The surface covered by this nanobody was a patch of helices and adjoining loops on an anti-sigma factor antagonist from Bacillota, where hydrophobic side chains lay among polar and charged ones.

Target sequence: MPVTMQTAGRTMTAKLSGELDHHHTQKLREEIDRSVLKERPGRLVLDFGGVEFMDSSGIGLVLGRYRLMQELEGRLTLQAMPPHIRRVMRVAGIANLEIDEEESRI

Starting nanobody: QVQLVESGGGLVQAGGSLRLSCAASGFTSRGSAMGWYRQAPGKQRELVAAIFDDGDTFYADFVEGRFTISRGNAKNTVYLQMNSLSVEDTAVYYCATLQLVSRRLLEMYWGQGTQVTVSS

Here is the predicted structure of the unmutated complex.
């Protein structure tokens, strides 16, 4: 599995690893969403620390989970996000995600 | 060099429909995404819908099921079918692509925009 799901209290963490591309993201999306809908956490953390490669499908993964967490009235947090992805989200005006220690809002 | 050309905008009565098209050239479809943004006068540009290389889609909340994004068979064309339009949908609509230009770099490219005007 390219994702490890962990729960601590009301926070669920999806630790991502390997390649986030169009060949791998569908199964990954389904795994995360299944866990989130079952446990309905107040916060979902997407941890990019183990990600080796990402194309635009990785952006789709983030946007879909942002939408999901908004529908659940919870929060999405991105951890260890690659700098170039943070830049892309800022340029596109699509990343108003709340990240406790990230500078994506400034 | 990536170029995006939008078409299909215009004036439509409230409740009506429009279909926007965007043709891309110089575009590499592998690992890319295409989407539509809009900007009303005095407002910030906002994402409307996106479609990704794996076929996954994203829609903004305000779409409320009224719009459908799709990609042509050759993956260098994207469409936005807009139904049940209201005055609040009036804006310039921009086609955009997010393309991998190197293993570590994604870049955004924008079209010139097409005006959509919804009259009551």
């Amino acid at each position: 599995m390219p994702v490890t799901m962990q729960t601590a209290g009301r926070t669920m963490t999806a630790k991502l690893s390997g390649e986030l591309d169009h060949h791998h993201t569908q199964k990954l999306r389904e795994e995360i969403d299944r866990s989130v809908l079952k446990e309905r956490p107040g916060r979902l953390v997407l941890d990019f620390g183990g990600v080796e490669f990402m194309d635009s499908s990785g952006i789709g993964l983030v946007l879909g989970r942002y939408r999901l967490m908004q529908e659940l009235e919870g929060r999405l947090t991105l951890q260890a996000m690659p700098p170039h992805i943070r830049r892309v989200m800022r340029v596109a005006g699509i990343a108003n995600l709340e990240i406790d220690e990230e500078e994506s809002r400034i | 060099q990536v170029q995006l050309v939008e078409s299909g905008g215009g004036l439509v009565q409230a409740g009506g429909s429009l279909r926007l098209s965007c043709a891309a050239s110089g575009f590499t479809s592998r690992g890319s995404a295409m989407g539509w943004y809009r900007q009303a006068p005095g407002k910030q540009r906002e994402l409307v819908a996106a479609i990704f290389d794996d076929g996954d889609t994203f829609y903004a909340d305000f779409v409320e099921g009224r719009f459908t994004i799709s990609r042509g068979n050759a993956k260098n064309t994207v469409y936005l079918q807009m139904n049940s339009l209201s005055v609040e949908d009036t804006a310039v609509y921009y086609c955009a692509t997010l393309q991998l230009v190197s293993r570590r770099l994604l870049e955004m490219y924008w079209g010139q925009g097409t005006q959509v005007t919804v009259s009551s």

Every complex was modelled, so structures and binding outcomes alike were predictions rather than measurements. Residues were numbered sequentially along each chain, not by an antibody scheme. Each candidate was made from, and compared with, the best design so far, called the parent.

## Candidate 1: S32→A/D56→K

The S32→A/D56→K swaps severely compromised predicted affinity. In the parent, S32 in CDR1 hydrogen-bonded through its backbone to target S56, and D56 in CDR2 formed a salt bridge with target R29. The candidate could not be placed reliably. Lysine facing arginine suggested charge repulsion, although the swaps were not separated.

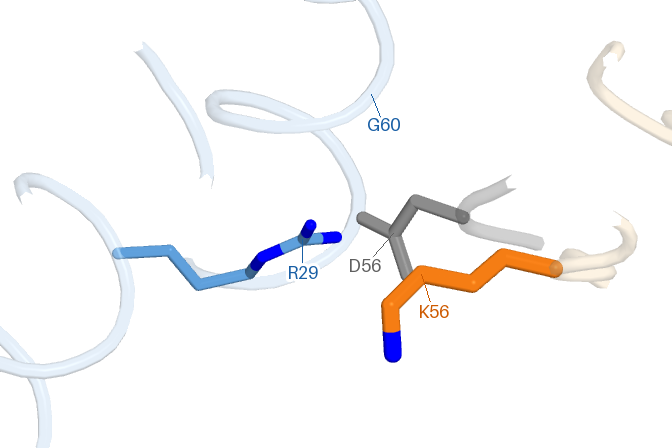
D56→K near target R29 and G60, with the old side chain gray, the new one orange and target residues blue. In every panel, a dashed line is a polar contact in that particular model; the text follows the consensus of the predictions, so the two can differ.

## Candidate 2: F52→Q/L98→W

On a quick pass, F52→Q/L98→W seemed to hurt modelled binding badly. F52 in CDR2 had rested against target S56, I59, G60 and L63, and L98 in CDR3 against target S56, I59 and V88. No dependable complex emerged. Glutamine may have covered this largely nonpolar patch poorly, or tryptophan may have crowded it.

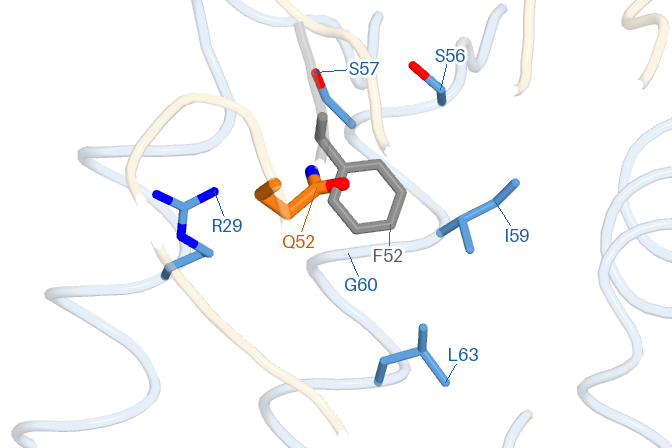
F52→Q beside target S56, I59, G60 and L63.

## Candidate 3: L106→V

With L106→V adopted, the target was expected to be held far more weakly. This CDR3 leucine had leaned on target D55, and its replacement left the binding geometry uncertain. Valine, shorter and branched nearer the backbone, plausibly lacked the necessary reach.

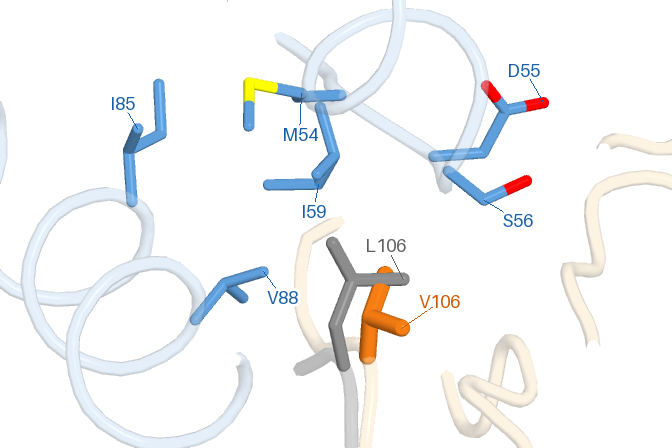
L106→V near target M54, D55 and V88.

## Candidate 4: D53→N/Y59→F

Predicted binding with D53→N/Y59→F held about level, and the parent stayed. Within CDR2, N53 only grazed target H22, against which aspartate had rested. F59 made a backbone hydrogen bond to target R67, which tyrosine had scarcely reached. A small loss and a small gain may have cancelled.

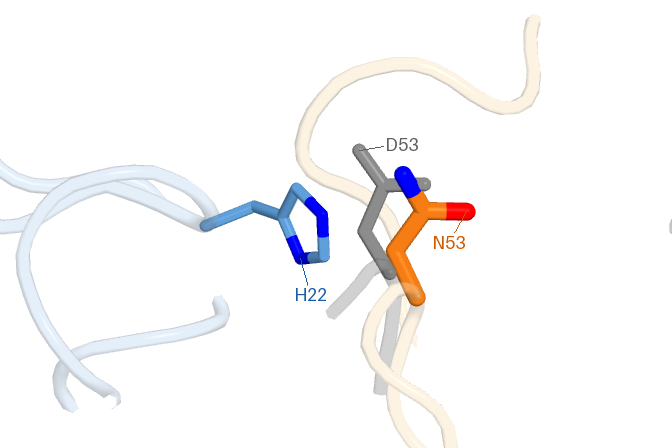
D53→N beside target H22.

## Candidate 5: F52→Y/D54→R

The F52→Y/D54→R swaps compromised computed affinity. Tyrosine kept only target G60 from the old ring's partners. D54 in CDR2 had touched target H22, hydrogen-bonded to target T25 and paired with target R29, whereas arginine bonded only to the backbone of that histidine. Binder L106 gained contact with target V88. Either the added hydroxyl or the charge reversal could have explained the decline.

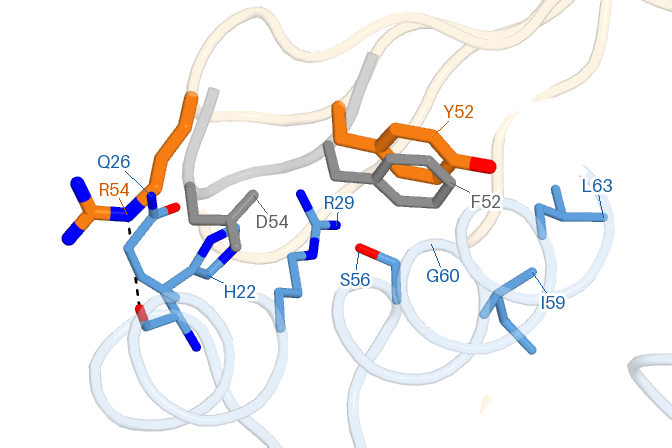
F52→Y/D54→R with target H22, R29, I59, G60 and L63.

## Candidate 6: D56→E

At first look, D56→E seemed to help predicted binding, and this candidate became the parent. Glutamate preserved the packing and salt bridge with target R29 and added a bridge to target R65. Its extra methylene probably carried the same negative charge into better reach of these arginines.

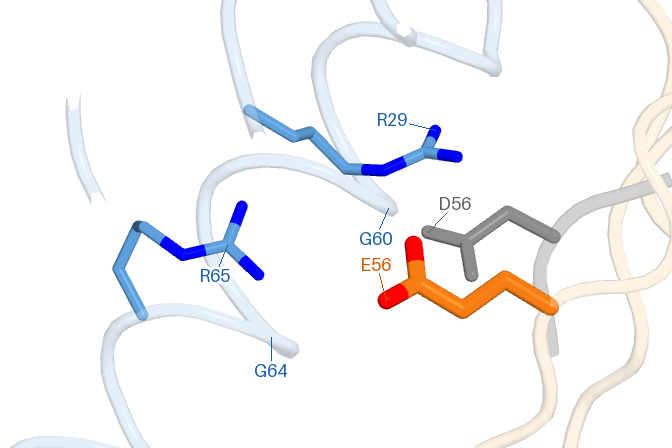
D56→E with target R29 and R65.

## Candidate 7: D53→S/L106→W

With D53→S/L106→W in place, the target was predicted to be held more tightly, and both swaps were carried forward. Where aspartate had only brushed target H22, serine hydrogen-bonded to target D55, S56 and the backbone of S57. Tryptophan retained leucine's contacts with target D55 and V88 and spread onto target S56 and I59.

Nearby, binder F52 gained contact with target S56, and binder D54 with target H22 and S57. Binder A33 and L98 let go of target S56, and binder R30 of target H22. A small hydroxyl-bearing residue and a broad ring both seemed suited to their sites, but neither could be credited alone.

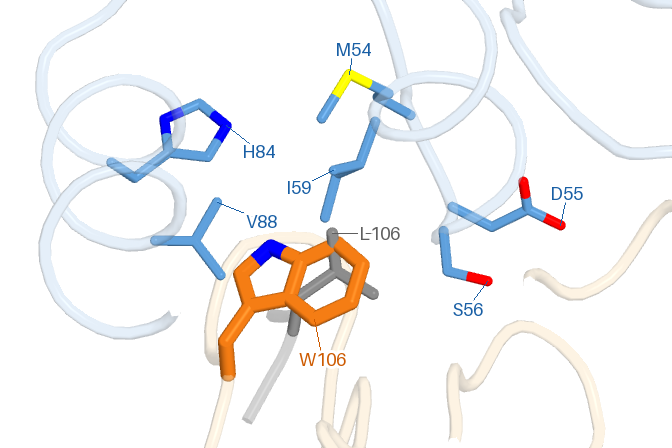
L106→W among target D55, S56, I59 and V88.

## Candidate 8: S53→T/R104→H

Modelled binding with S53→T/R104→H worsened. Threonine lost serine's hydrogen bonds to target D55, S56 and S57, and binder F58 slipped off target R67. In CDR3, H104 kept arginine's contact with target H84 and added a hydrogen bond. Threonine's extra methyl was thus the likelier cause, though it was not tested separately.

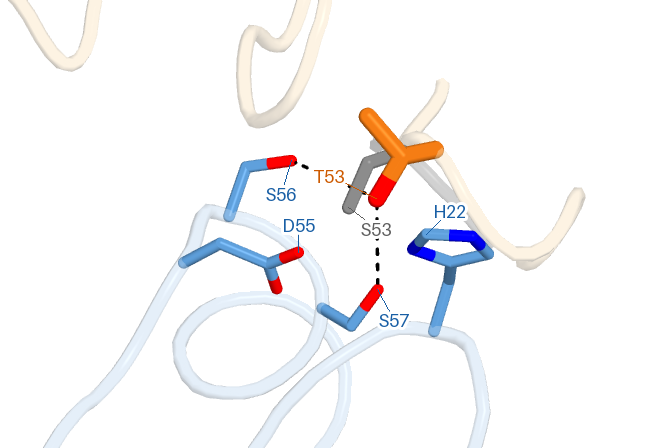
S53→T with target H22, D55, S56 and S57.

## Candidate 9: D54→N

The D54→N swap lowered predicted affinity. The amide still hydrogen-bonded to target T25 and touched target S57, but lost the salt bridge with target R29 and the contact with target H22. Binder S53 also traded a bond to target D55 for one to target S57. Because size hardly changed, the negative charge appeared to matter.

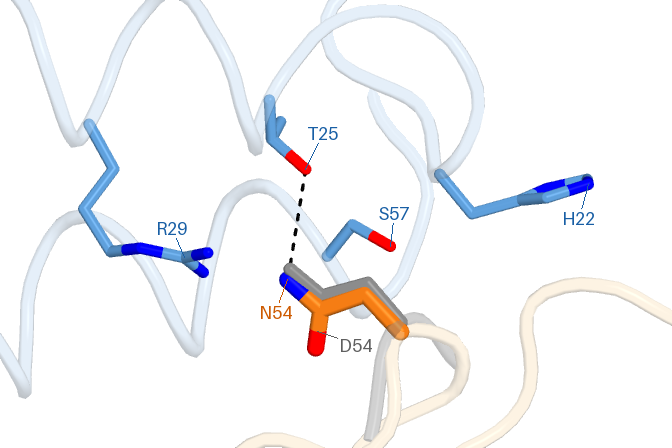
D54→N with target H22, T25, R29 and S57.

## Candidate 10: G31→S

On a quick reading, G31→S seemed to hurt computed binding. This CDR1 position kept its backbone hydrogen bonds to target S56, and the new side chain met target D55. However, binder S53 lost its bond to that aspartate, suggesting that the added contact disturbed a more useful one.

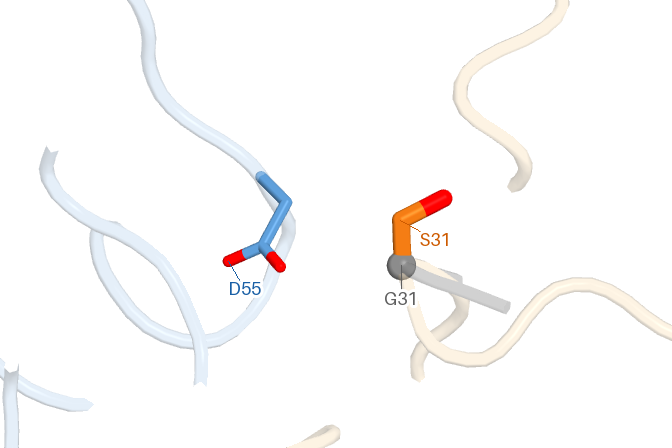
G31→S beside target D55.

## Candidate 11: F58→T

Adopting F58→T was expected to leave the target held much more weakly. The CDR2 phenylalanine had spanned target L63, Y66, R67 and L97, while threonine offered only a hydrogen bond to target R67. That polar link apparently could not replace broad aromatic packing.

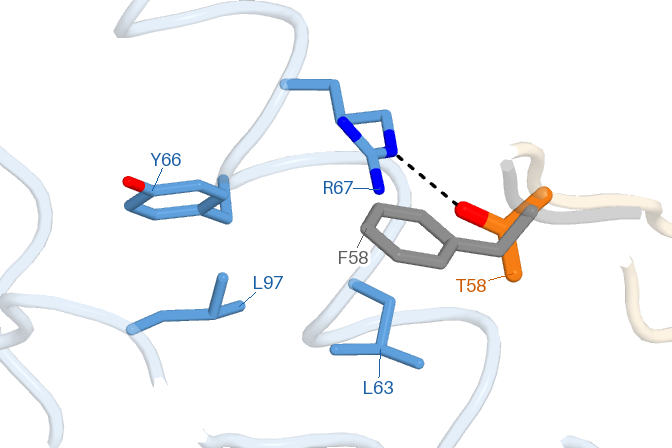
F58→T with target L63, Y66, R67 and L97.

## Candidate 12: F52→W/L98→V

Predicted binding with F52→W/L98→V worsened sharply. Phenylalanine had covered target S56, I59, G60 and L63, and leucine had reached target V88. Tryptophan may have been too bulky or valine too short, but the modelled arrangement was too uncertain to tell.

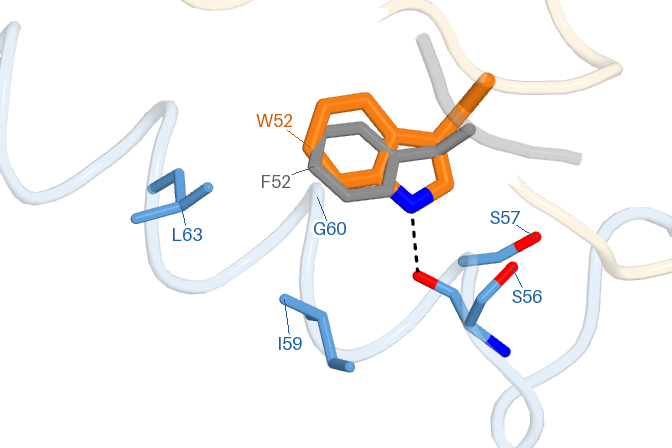
F52→W near target S56, I59, G60 and L63.

## Candidate 13: A33→L

The A33→L swap greatly compromised modelled affinity. Alanine in CDR1 had only skimmed target S56, and leucine added merely a glancing contact with target I59. Meanwhile, binder S53 lost its hydrogen bonds to target D55 and S56. The larger side chain probably displaced the neighbouring CDR2 loop.

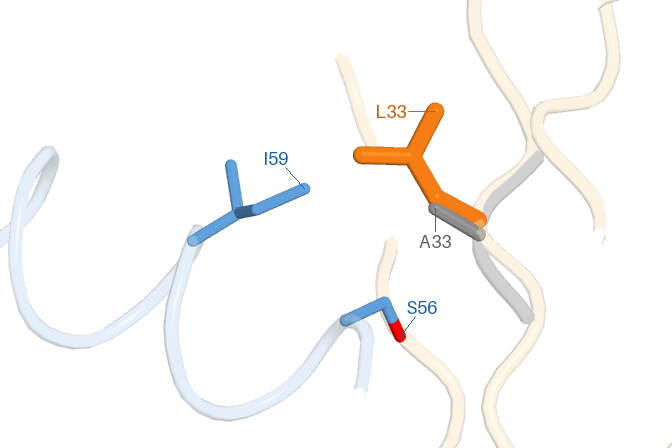
A33→L near target S56 and I59.

## Candidate 14: F52→Q

At a glance, F52→Q seemed to hurt predicted binding severely. Glutamine touched target G60 but gave up target S56, I59 and L63. Binder L98 picked up target I59, yet binder S53 lost bonds to target D55 and S57, and binder D54 its bond to target T25. This isolated swap suggested that the ring both covered the helix and steadied its polar neighbours.

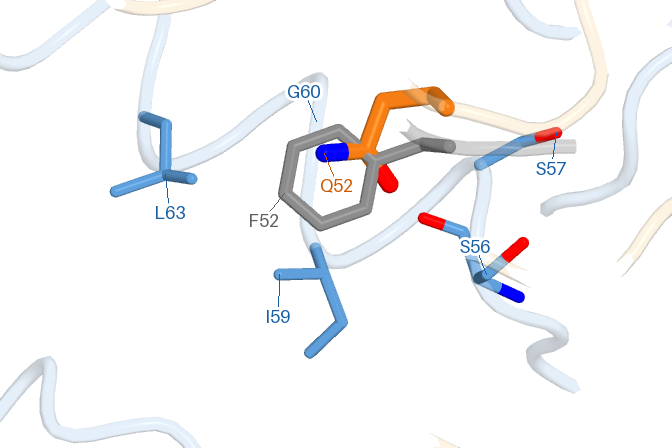
F52→Q with target S56, I59, G60 and L63.

## Candidate 15: A33→G

With A33→G adopted, the target was predicted to be held more weakly. Glycine gained a backbone hydrogen bond to target S56, which alanine had hardly contacted, but binder S53 lost its bond to target D55. Since leucine had also fared poorly, alanine's methyl perhaps supported the loops without crowding them.

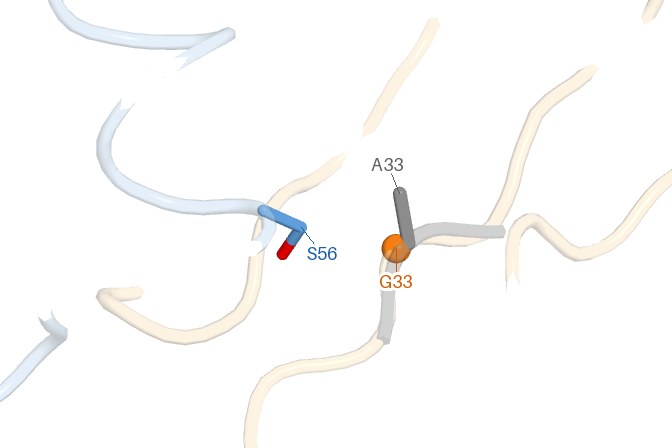
A33→G beside target S56.

## Candidate 16: T28→I/M108→Q

Computed binding with T28→I/M108→Q improved, and both swaps were kept. Position 28 in CDR1 made no lasting target contact before or after, and Q108 in CDR3 lay against target V91 as methionine had. Binder R30 regained target H22, while binder Y37 lost a hydrogen bond to the backbone of target A92 and binder E56 lost its bridge to target R65. These contacts did not clearly explain the gain.

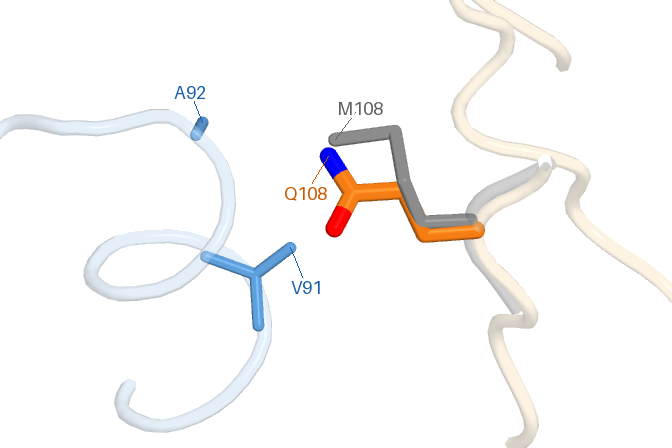
M108→Q near target V91 and A92.

## The resulting design

Candidate 16 was the best overall. It carried T28→I/D53→S/D56→E/L106→W/M108→Q, had a confidently modelled interface, and was predicted to bind far better than the starting nanobody.

Final sequence: QVQLVESGGGLVQAGGSLRLSCAASGFISRGSAMGWYRQAPGKQRELVAAIFSDGETFYADFVEGRFTISRGNAKNTVYLQMNSLSVEDTAVYYCATLQLVSRRLWEQYWGQGTQVTVSS

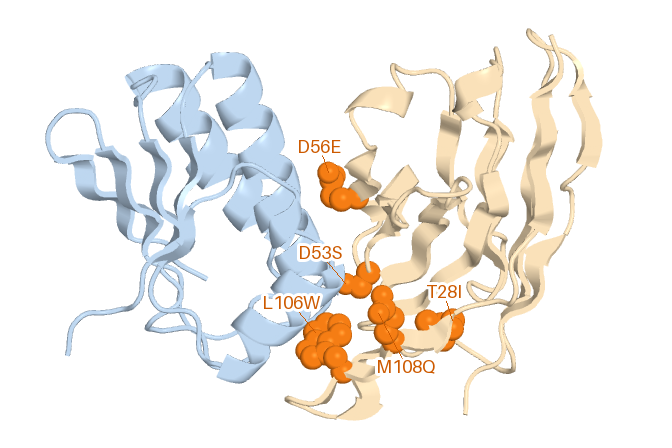
The whole final complex, with the target pale blue, the binder pale orange and side chains that differ from the start as orange spheres.

## What the predictions favored

The predictions favored phenylalanines at binder positions 52 and 58, covering the target helix from I59 to R67. They also favored acidic residues facing target R29, with aspartate at binder position 54 and glutamate at 56.

Around target D55, S56 and S57, the preferred binder residues were small: G31, A33 and a hydrogen-bonding S53. Position 106 suited a large hydrophobic side chain reaching target D55 and V88, although tryptophan's benefit was never separated from that of S53. Binder I28 and Q108 were likewise favored only as a pair.

The swaps to avoid, by these predictions, were those that replaced either phenylalanine with a polar residue, removed the negative charge near target R29, shortened binder position 106, or resized the small residues around the hydrogen bonds of binder S53.